# Mutations in a minibinder against a Lentzea DUF3558 protein

An arginine stood out from one strand of the target, a DUF3558 domain-containing protein from Lentzea, offering a charged tip for pairing and a long stem for packing. A 64-residue minibinder was modelled across it and the surrounding strands and loops. Every structure here was predicted, and every effect on binding was computed from those structures rather than measured.

Target sequence: MRITLLAAAAFLLAACTSTPEAAPSQVPQAPTTVEQPAGKGPNCANANSSVVGKALGLRLQGQQETVDKAVTTCRYVGAGMPVEVRFTANATAATFAKGKPEKAKALEGLFDEAYEATAGGAETAQHTVAARKGKTQIEVMSPAGVEPSKKLITDLFGRI

Starting binder: GLSREEKLKILREFRDYLREKKDDDALRTIEFSLDLIEIPIPGSREQQEVIDYLMRFYKEYMNQ

Folding the sequences together gives this model.
């Protein structure tokens, strides 16, 4: 094939791929308030700080979205305590079981399967509630109790 | 008391300890909270509340 210039361009394309970072960078970011209308899907606009804070009975500030493959993570700050909502796509019973902490307690009546777990002590407790509906998993980590977290998960499944 | 820098050093070492123990729930709490305070915001009450929370979490964790 004659076109030597095309071969050089192809080589330049290969050389260009040696530098760009292909994975999304996990750069710490200041919390950002999102007030745009939410589209369908597992995104943090559907789990904005107003929606999440109202459900959990917490005054939340900021919203930071991180997407890593099938996992979308939404992070908030409330009275110094972390609050997190995590959406996982392509979830299965097997992947849900693998992600379950050893001390988790099963929750009945919350979609296909669900659990709660607690970390921290009496003054620092962080409660995780997680549920799977079909191929979608939602996890909520907060200082709020199980019942507000179950309500939030139900609301979020309806919004995405 | 301890300075902000001394507290952050303790909390980063605690994160590394939790990674070694493979305590994923505690680790998830610590890693997220450290991200919130990584870049100092002078005078921020919110960052100070996060640091205070993490130091209590650390102390309760280490005392069981």
């Amino acid at each position: 094939m004659r076109i030597t210039l095309l071969a050089a361009a192809a080589f330049l394309l290969a050389a260009c791929t040696s530098t760009p970072e292909a994975a999304p960078s996990q750069v710490p970011q200041a919390p950002t308030t999102v007030e745009q209308p939410a589209g369908k899907g597992p995104n943090c606009a559907n789990a904005n700080s107003s929606v999440v804070g109202k459900a959990l009975g917490l005054r939340l500030q900021g919203q930071q979205e991180t997407v890593d493959k099938a996992v979308t993570t939404c992070r908030y700050v409330g009275a110094g305590m972390p609050v997190e909502v995590r959406f996982t796509a392509n979830a299965t019973a097997a992947t849900f079981a693998k992600g379950k902490p050893e001390k988790a307690k099963a929750l009945e009546g919350l979609f296909d399967e669900a659990y709660e777990a607690t970390a921290g002590g009496a003054e620092t407790a962080q409660h995780t509630v997680a549920a799977r509906k079909g191929k979608t998993q939602i996890e909520v980590m907060s200082p709020a109790g199980v019942e507000p977290s179950k309500k939030l998960i139900t609301d979020l499944f309806g919004r995405i | 008391g301890l300075s902000r820098e001394e507290k952050l050093k303790i909390l980063r070492e605690f994160r590394d300890y939790l990674r070694e123990k493979k305590d994923d729930d505690a680790l998830r709490t610590i890693e997220f909270s450290l991200d919130l305070i990584e870049i100092p915001i002078p005078g921020s009450r919110e960052q100070q509340e996060v640091i205070d929370y993490l130091m209590r979490f650390y102390k309760e964790y280490m005392n069981q």

Below, residues numbered up to 60 belong to the binder, and higher numbers to the target. In the binder's second helix, D35 formed a salt bridge with that arginine, R75, while F32 lay against it and R28 paired with target E84 and E139. From the third helix, Y53, F57 and E60 gathered around target T124.

## F32I

F32I left predicted affinity about the same. Isoleucine kept the ring's contacts with target R75 and P82 and added E84 and M141, while binder E49 lost contact with A79. The starting sequence remained the working design.

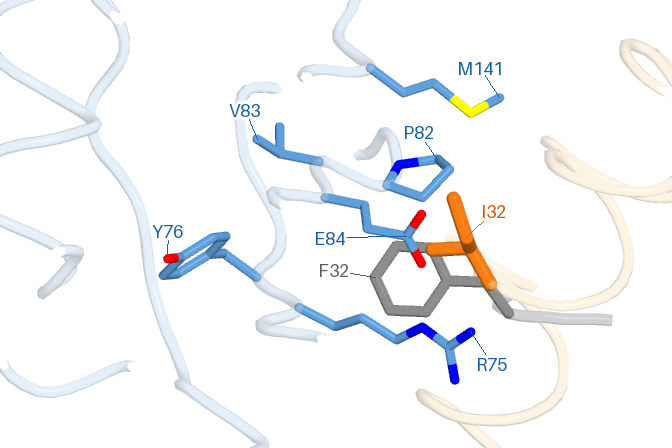
F32I near target R75, P82, E84 and M141, with the old side chain gray, the new one orange and target residues blue. Throughout, dashed lines are the polar contacts of just the one model drawn; only those that persist from model to model count as bonds in the text.

## I39N/E60Y

The I39N/E60Y mutant was a better predicted binder and became the working design. In the binder's loop, N39 grazed target Q64, where isoleucine had made no steady contact. Y60 gave up glutamate's hydrogen bonds to rest on G120 and G121, removing a negative charge near E123. Binder T29 and F32 also gained packing. Neither mutation could be credited alone.

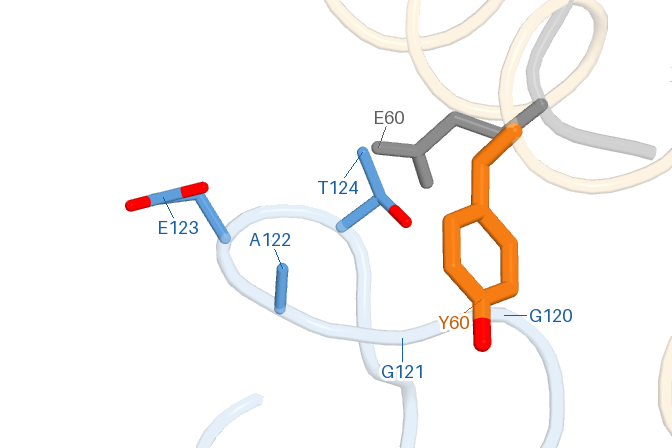
E60Y beside the target loop from G120 to T124.

## D25L/I41T

With D25L/I41T, the modelled interaction was essentially unchanged, and the pair was not kept. L25 traded target P101 for A117, T118, A119 and T128. I41 had lain against G62, Q63, Q64, R75 and Y76, whereas threonine only brushed V77. A gain at one position may have cancelled a loss at the other.

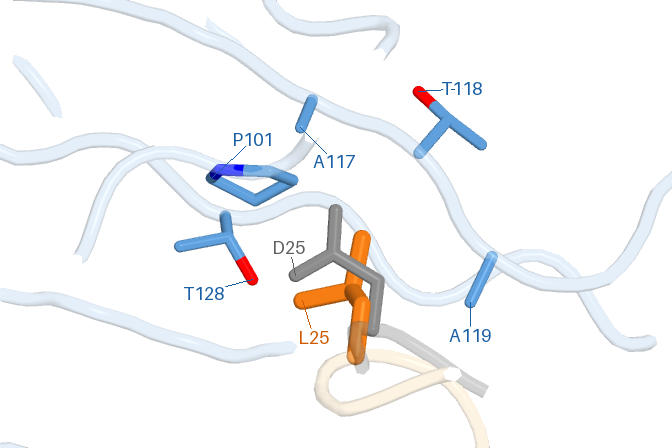
D25L among target P101, A117, T118, A119 and T128.

## A26V/F32Y

A26V/F32Y came out behind in the prediction and was dropped. Position 26 stayed at the fringe of target A119. Y32 gained hydrogen bonds to the backbone of Y76 and V83 but lost packing against E84. Burying a hydroxyl can cost more than its bonds repay, although the valine may also have contributed.

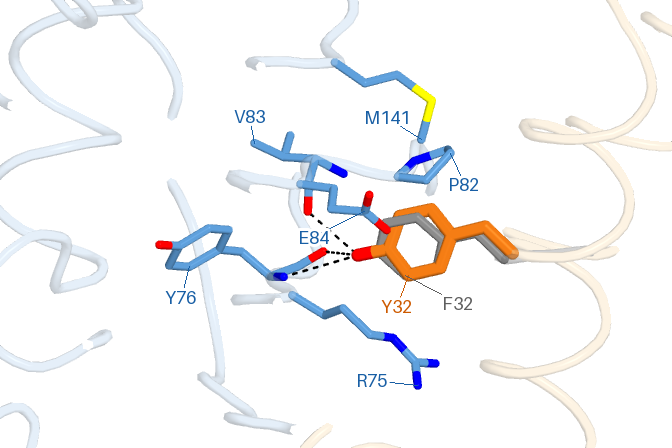
F32Y with target R75, Y76, P82, V83, E84 and M141.

## R28M/E49D

Predicted affinity decreased sharply for R28M/E49D, which was discarded. The mutant could not be placed reliably on the target, so its contacts were unknown. R28 had formed salt bridges with target E84 and E139, while E49 had scarcely reached G80. Losing the positive charge facing that acidic patch was the likelier cause.

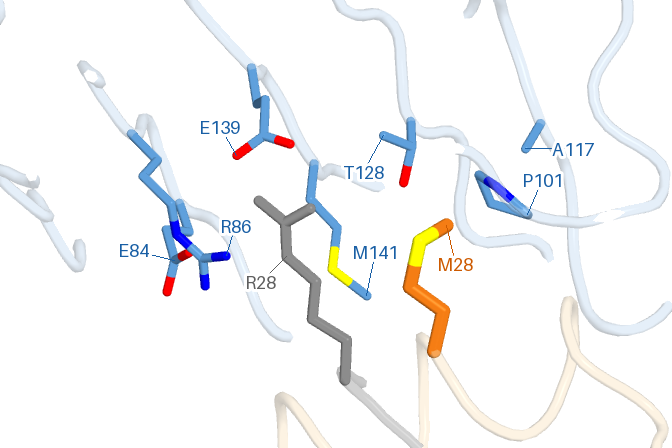
R28M near target E84, R86, E139 and M141.

## S33F/I41G

S33F/I41G gave a much poorer predicted binder and was set aside. No dependable binding arrangement emerged. Glycine removed the loop side chain that had covered target G62 through Q64, R75 and Y76, while phenylalanine added bulk where serine had just reached P82. Lost packing, crowding or both could have been responsible.

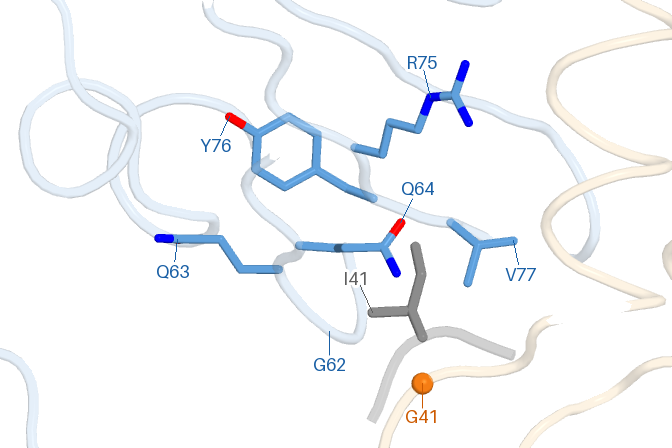
I41G, laid onto the earlier design's pose, near target G62 to Q64 and R75 to V77.

## D25E

The modelled interaction got stronger with D25E, which entered the working design. Glutamate kept the contact with target P101 and added a hydrogen bond to T128. Its extra methylene probably let the same charged group reach a partner that aspartate could not.

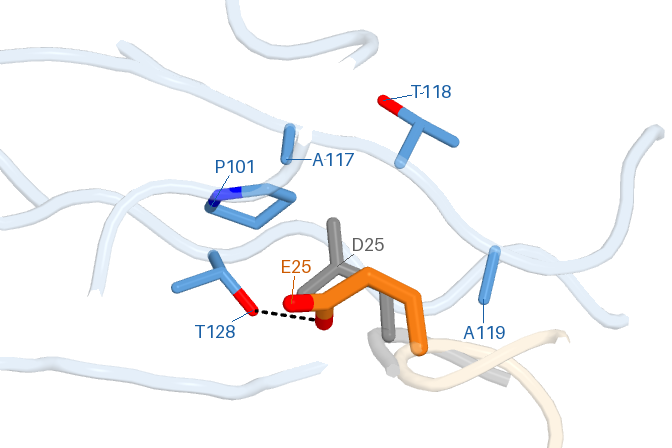
D25E beside target P101, A117 and T128.

## P42F

P42F lowered predicted affinity, so proline stayed. Phenylalanine packed against target G62 and V77, where proline had only skimmed G62. However, binder I41 lost G62 and Y76, and E46 lost its hydrogen bond to Q61. Proline restricts the backbone, and may have held the loop in a shape that served these neighbours.

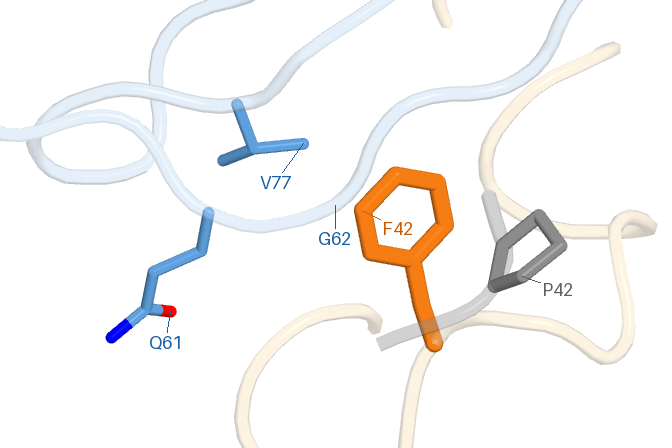
P42F near target Q61, G62 and V77, with the old binder laid onto the new pose.

## F32I on the D25E/I39N/E60Y background

In this setting, F32I came out ahead in the prediction and was carried forward. Isoleucine retained target R75, E84 and M141 while giving up P82 and V83. Elsewhere, binder N39 gained a backbone hydrogen bond to Q64, and L36 lost V77. The smaller side chain may have let the binder settle differently. The same mutation had been neutral in the starting sequence, so its value depended on its background.

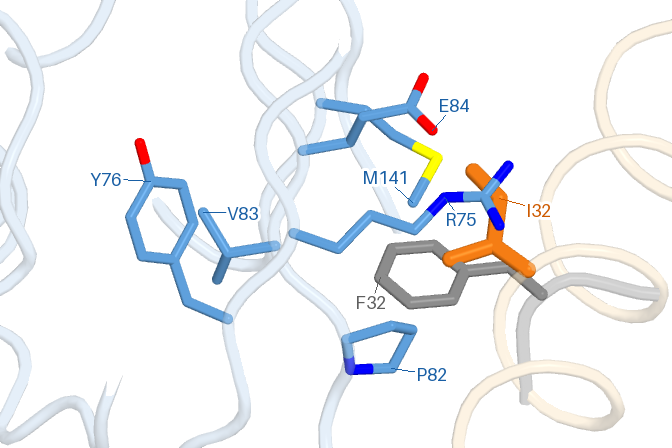
F32I among target R75, P82, V83, E84 and M141.

## L36K

L36K made the modelled interaction far weaker and was rejected. Leucine had rested on target P82, but the lysine mutant had no trustworthy placement. A charged side chain presumably suited this nonpolar contact poorly, especially with the positive R75 nearby.

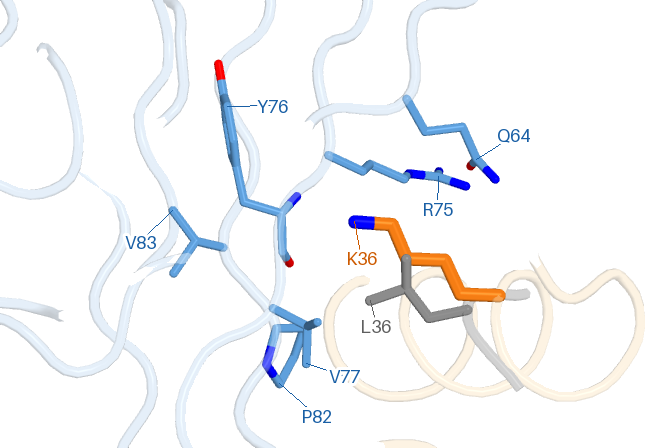
L36K, laid onto the earlier design's pose, near target R75, V77 and P82.

## T29V/Y60E

Predicted affinity increased with T29V/Y60E, and both mutations were kept. Valine lay against target Q126 as threonine had, with a methyl replacing the hydroxyl. The restored E60 hydrogen-bonded to the backbone of G121, E123 and T124 and to the T124 side chain, perhaps outweighing repulsion from E123. Both directions of the swap at position 60 had thus appeared in favourable pairs, leaving its own contribution unresolved.

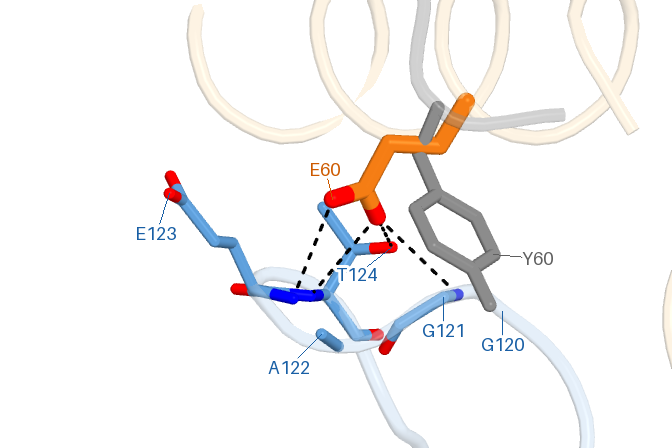
Y60E beside target G120, G121, A122, E123 and T124.

## E25W

The E25W mutant was a poorer predicted binder and went no further. Tryptophan kept target P101 and A117 and added packing on Y115 and T128, but lost the hydrogen bond to T128. Broader coverage apparently did not replace that polar contact.

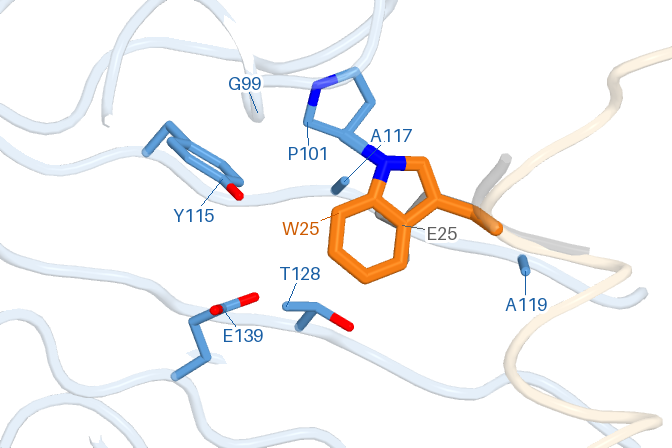
E25W among target P101, Y115, A117 and T128.

## F57D

F57D fell far behind in the prediction, and phenylalanine was retained. The ring had covered target A119, G120 and T124, whereas aspartate made hydrogen bonds along the backbone from G121 to T124. These probably could not repay the lost nonpolar packing and the cost of stripping water from a carboxylate.

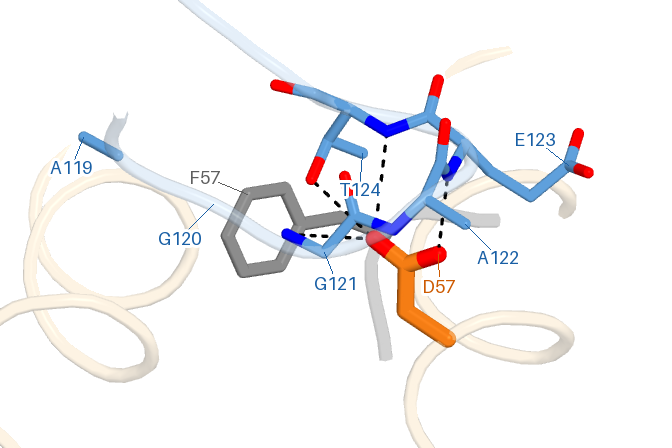
F57D beside the target stretch from A119 to T124.

## R28Y

With R28Y, the modelled interaction got weaker, so arginine stayed. Tyrosine kept target M141, packed against E84 and R86, and hydrogen-bonded to E84, but the salt bridge to E139 disappeared. That pairing seemed worth having even with the positive R86 close by.

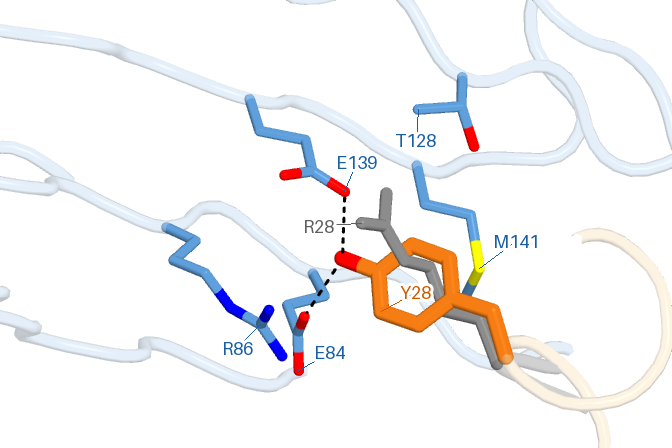
R28Y with target E84, R86, T128, E139 and M141.

## F57H

F57H greatly decreased predicted affinity and was not adopted. Histidine touched target T124 but no longer A119 or G120, and binder Y53 lost both P82 and its hydrogen bond to the T124 backbone. As with aspartate, a smaller, more polar side chain appeared unable to supply the phenyl ring's packing.

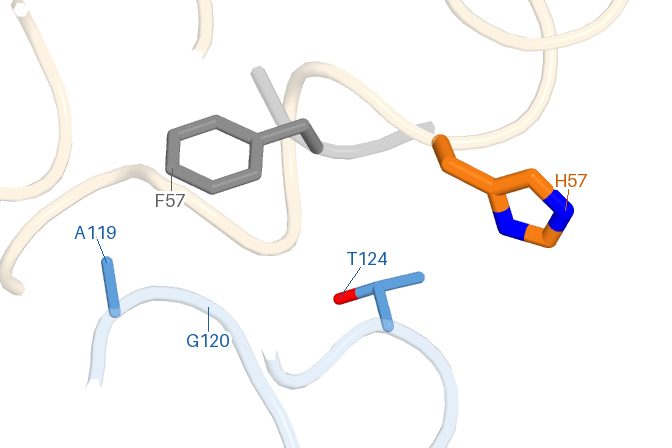
F57H near target A119, G120 and T124.

## V29R

V29R produced a far poorer predicted binder, leaving valine in place. Arginine extended beyond target Q126 to A119 and M141, and hydrogen-bonded to T128 and the Q126 backbone. These gains did not explain the outcome. Partly burying a charge may have been costly, and binder S44 and E46 lost contacts with Q61 and G78, respectively.

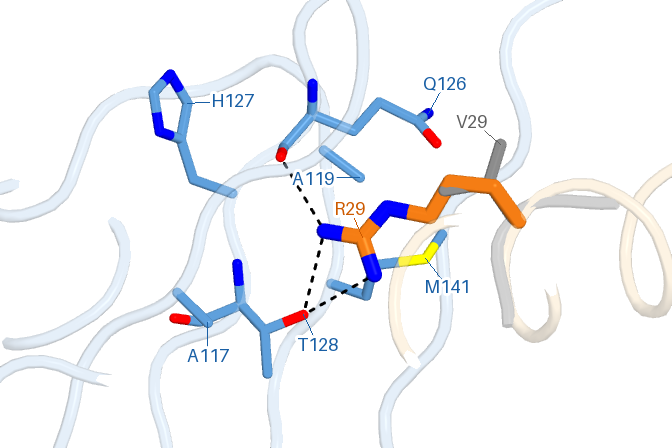
V29R among target A119, Q126, T128 and M141.

## Y53H

Y53H weakened the modelled interaction and was left out. Histidine kept target M81 and T124 and picked up G80, but lost P82 and the hydrogen bonds to Q126 and the T124 backbone. It was probably too short to reach the partners of the tyrosine hydroxyl.

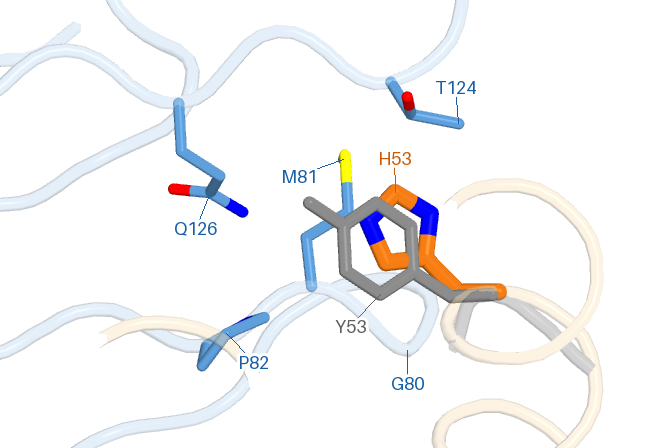
Y53H with target G80, M81, P82, T124 and Q126.

## E49D

E49D came out level in the prediction, and the working design was unchanged. Either acid made only glancing contact with target G80. Although the background differed, this pointed to R28M as the damaging half of R28M/E49D.

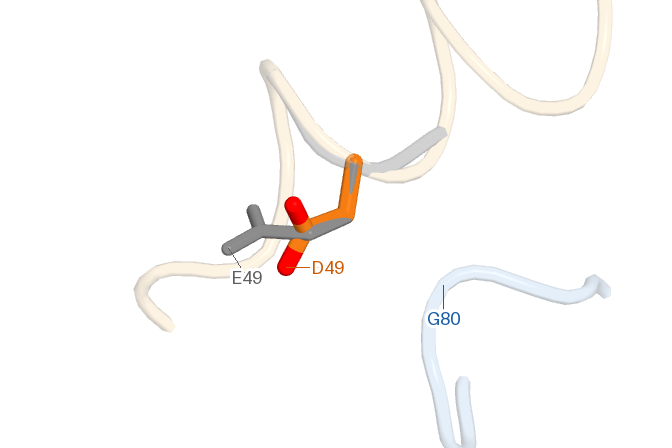
E49D beside target G80.

## The resulting design

The best design overall carried D25E/T29V/F32I/I39N relative to the start. It was a far better predicted binder, with a confidently modelled interface.

Final sequence: GLSREEKLKILREFRDYLREKKDDEALRVIEISLDLIENPIPGSREQQEVIDYLMRFYKEYMNQ

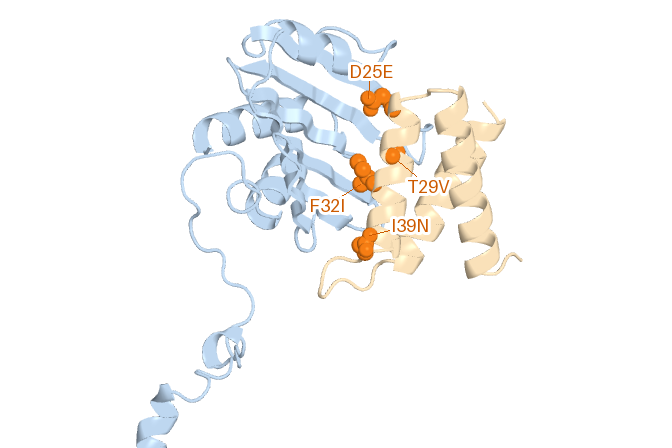
The final complex, with the target pale blue, the binder pale orange and side chains that differ from the start as orange spheres.

## What this target wants from a binder

On the binder's second helix, the predictions favoured a glutamate at 25 reaching target T128, an arginine at 28 pairing with E139, and a compact side chain at 29 against Q126. Nonpolar I32 and L36 covered the strands, and D35, which was never varied, kept its salt bridge to R75. On the third helix, they favoured tyrosine at 53 for combined packing and hydrogen bonding, and phenylalanine at 57 against A119, G120 and T124, with E60 bonding to the adjacent backbone. Between the helices, they favoured keeping P42 and probably a nonpolar side chain at 41.

The predictions argued against a positive charge at 29 or 36, smaller polar residues at 57, histidine at 53, and removing the arginine at 28. Extra contacts alone were a poor guide, since several mutants gained them while predicted affinity fell.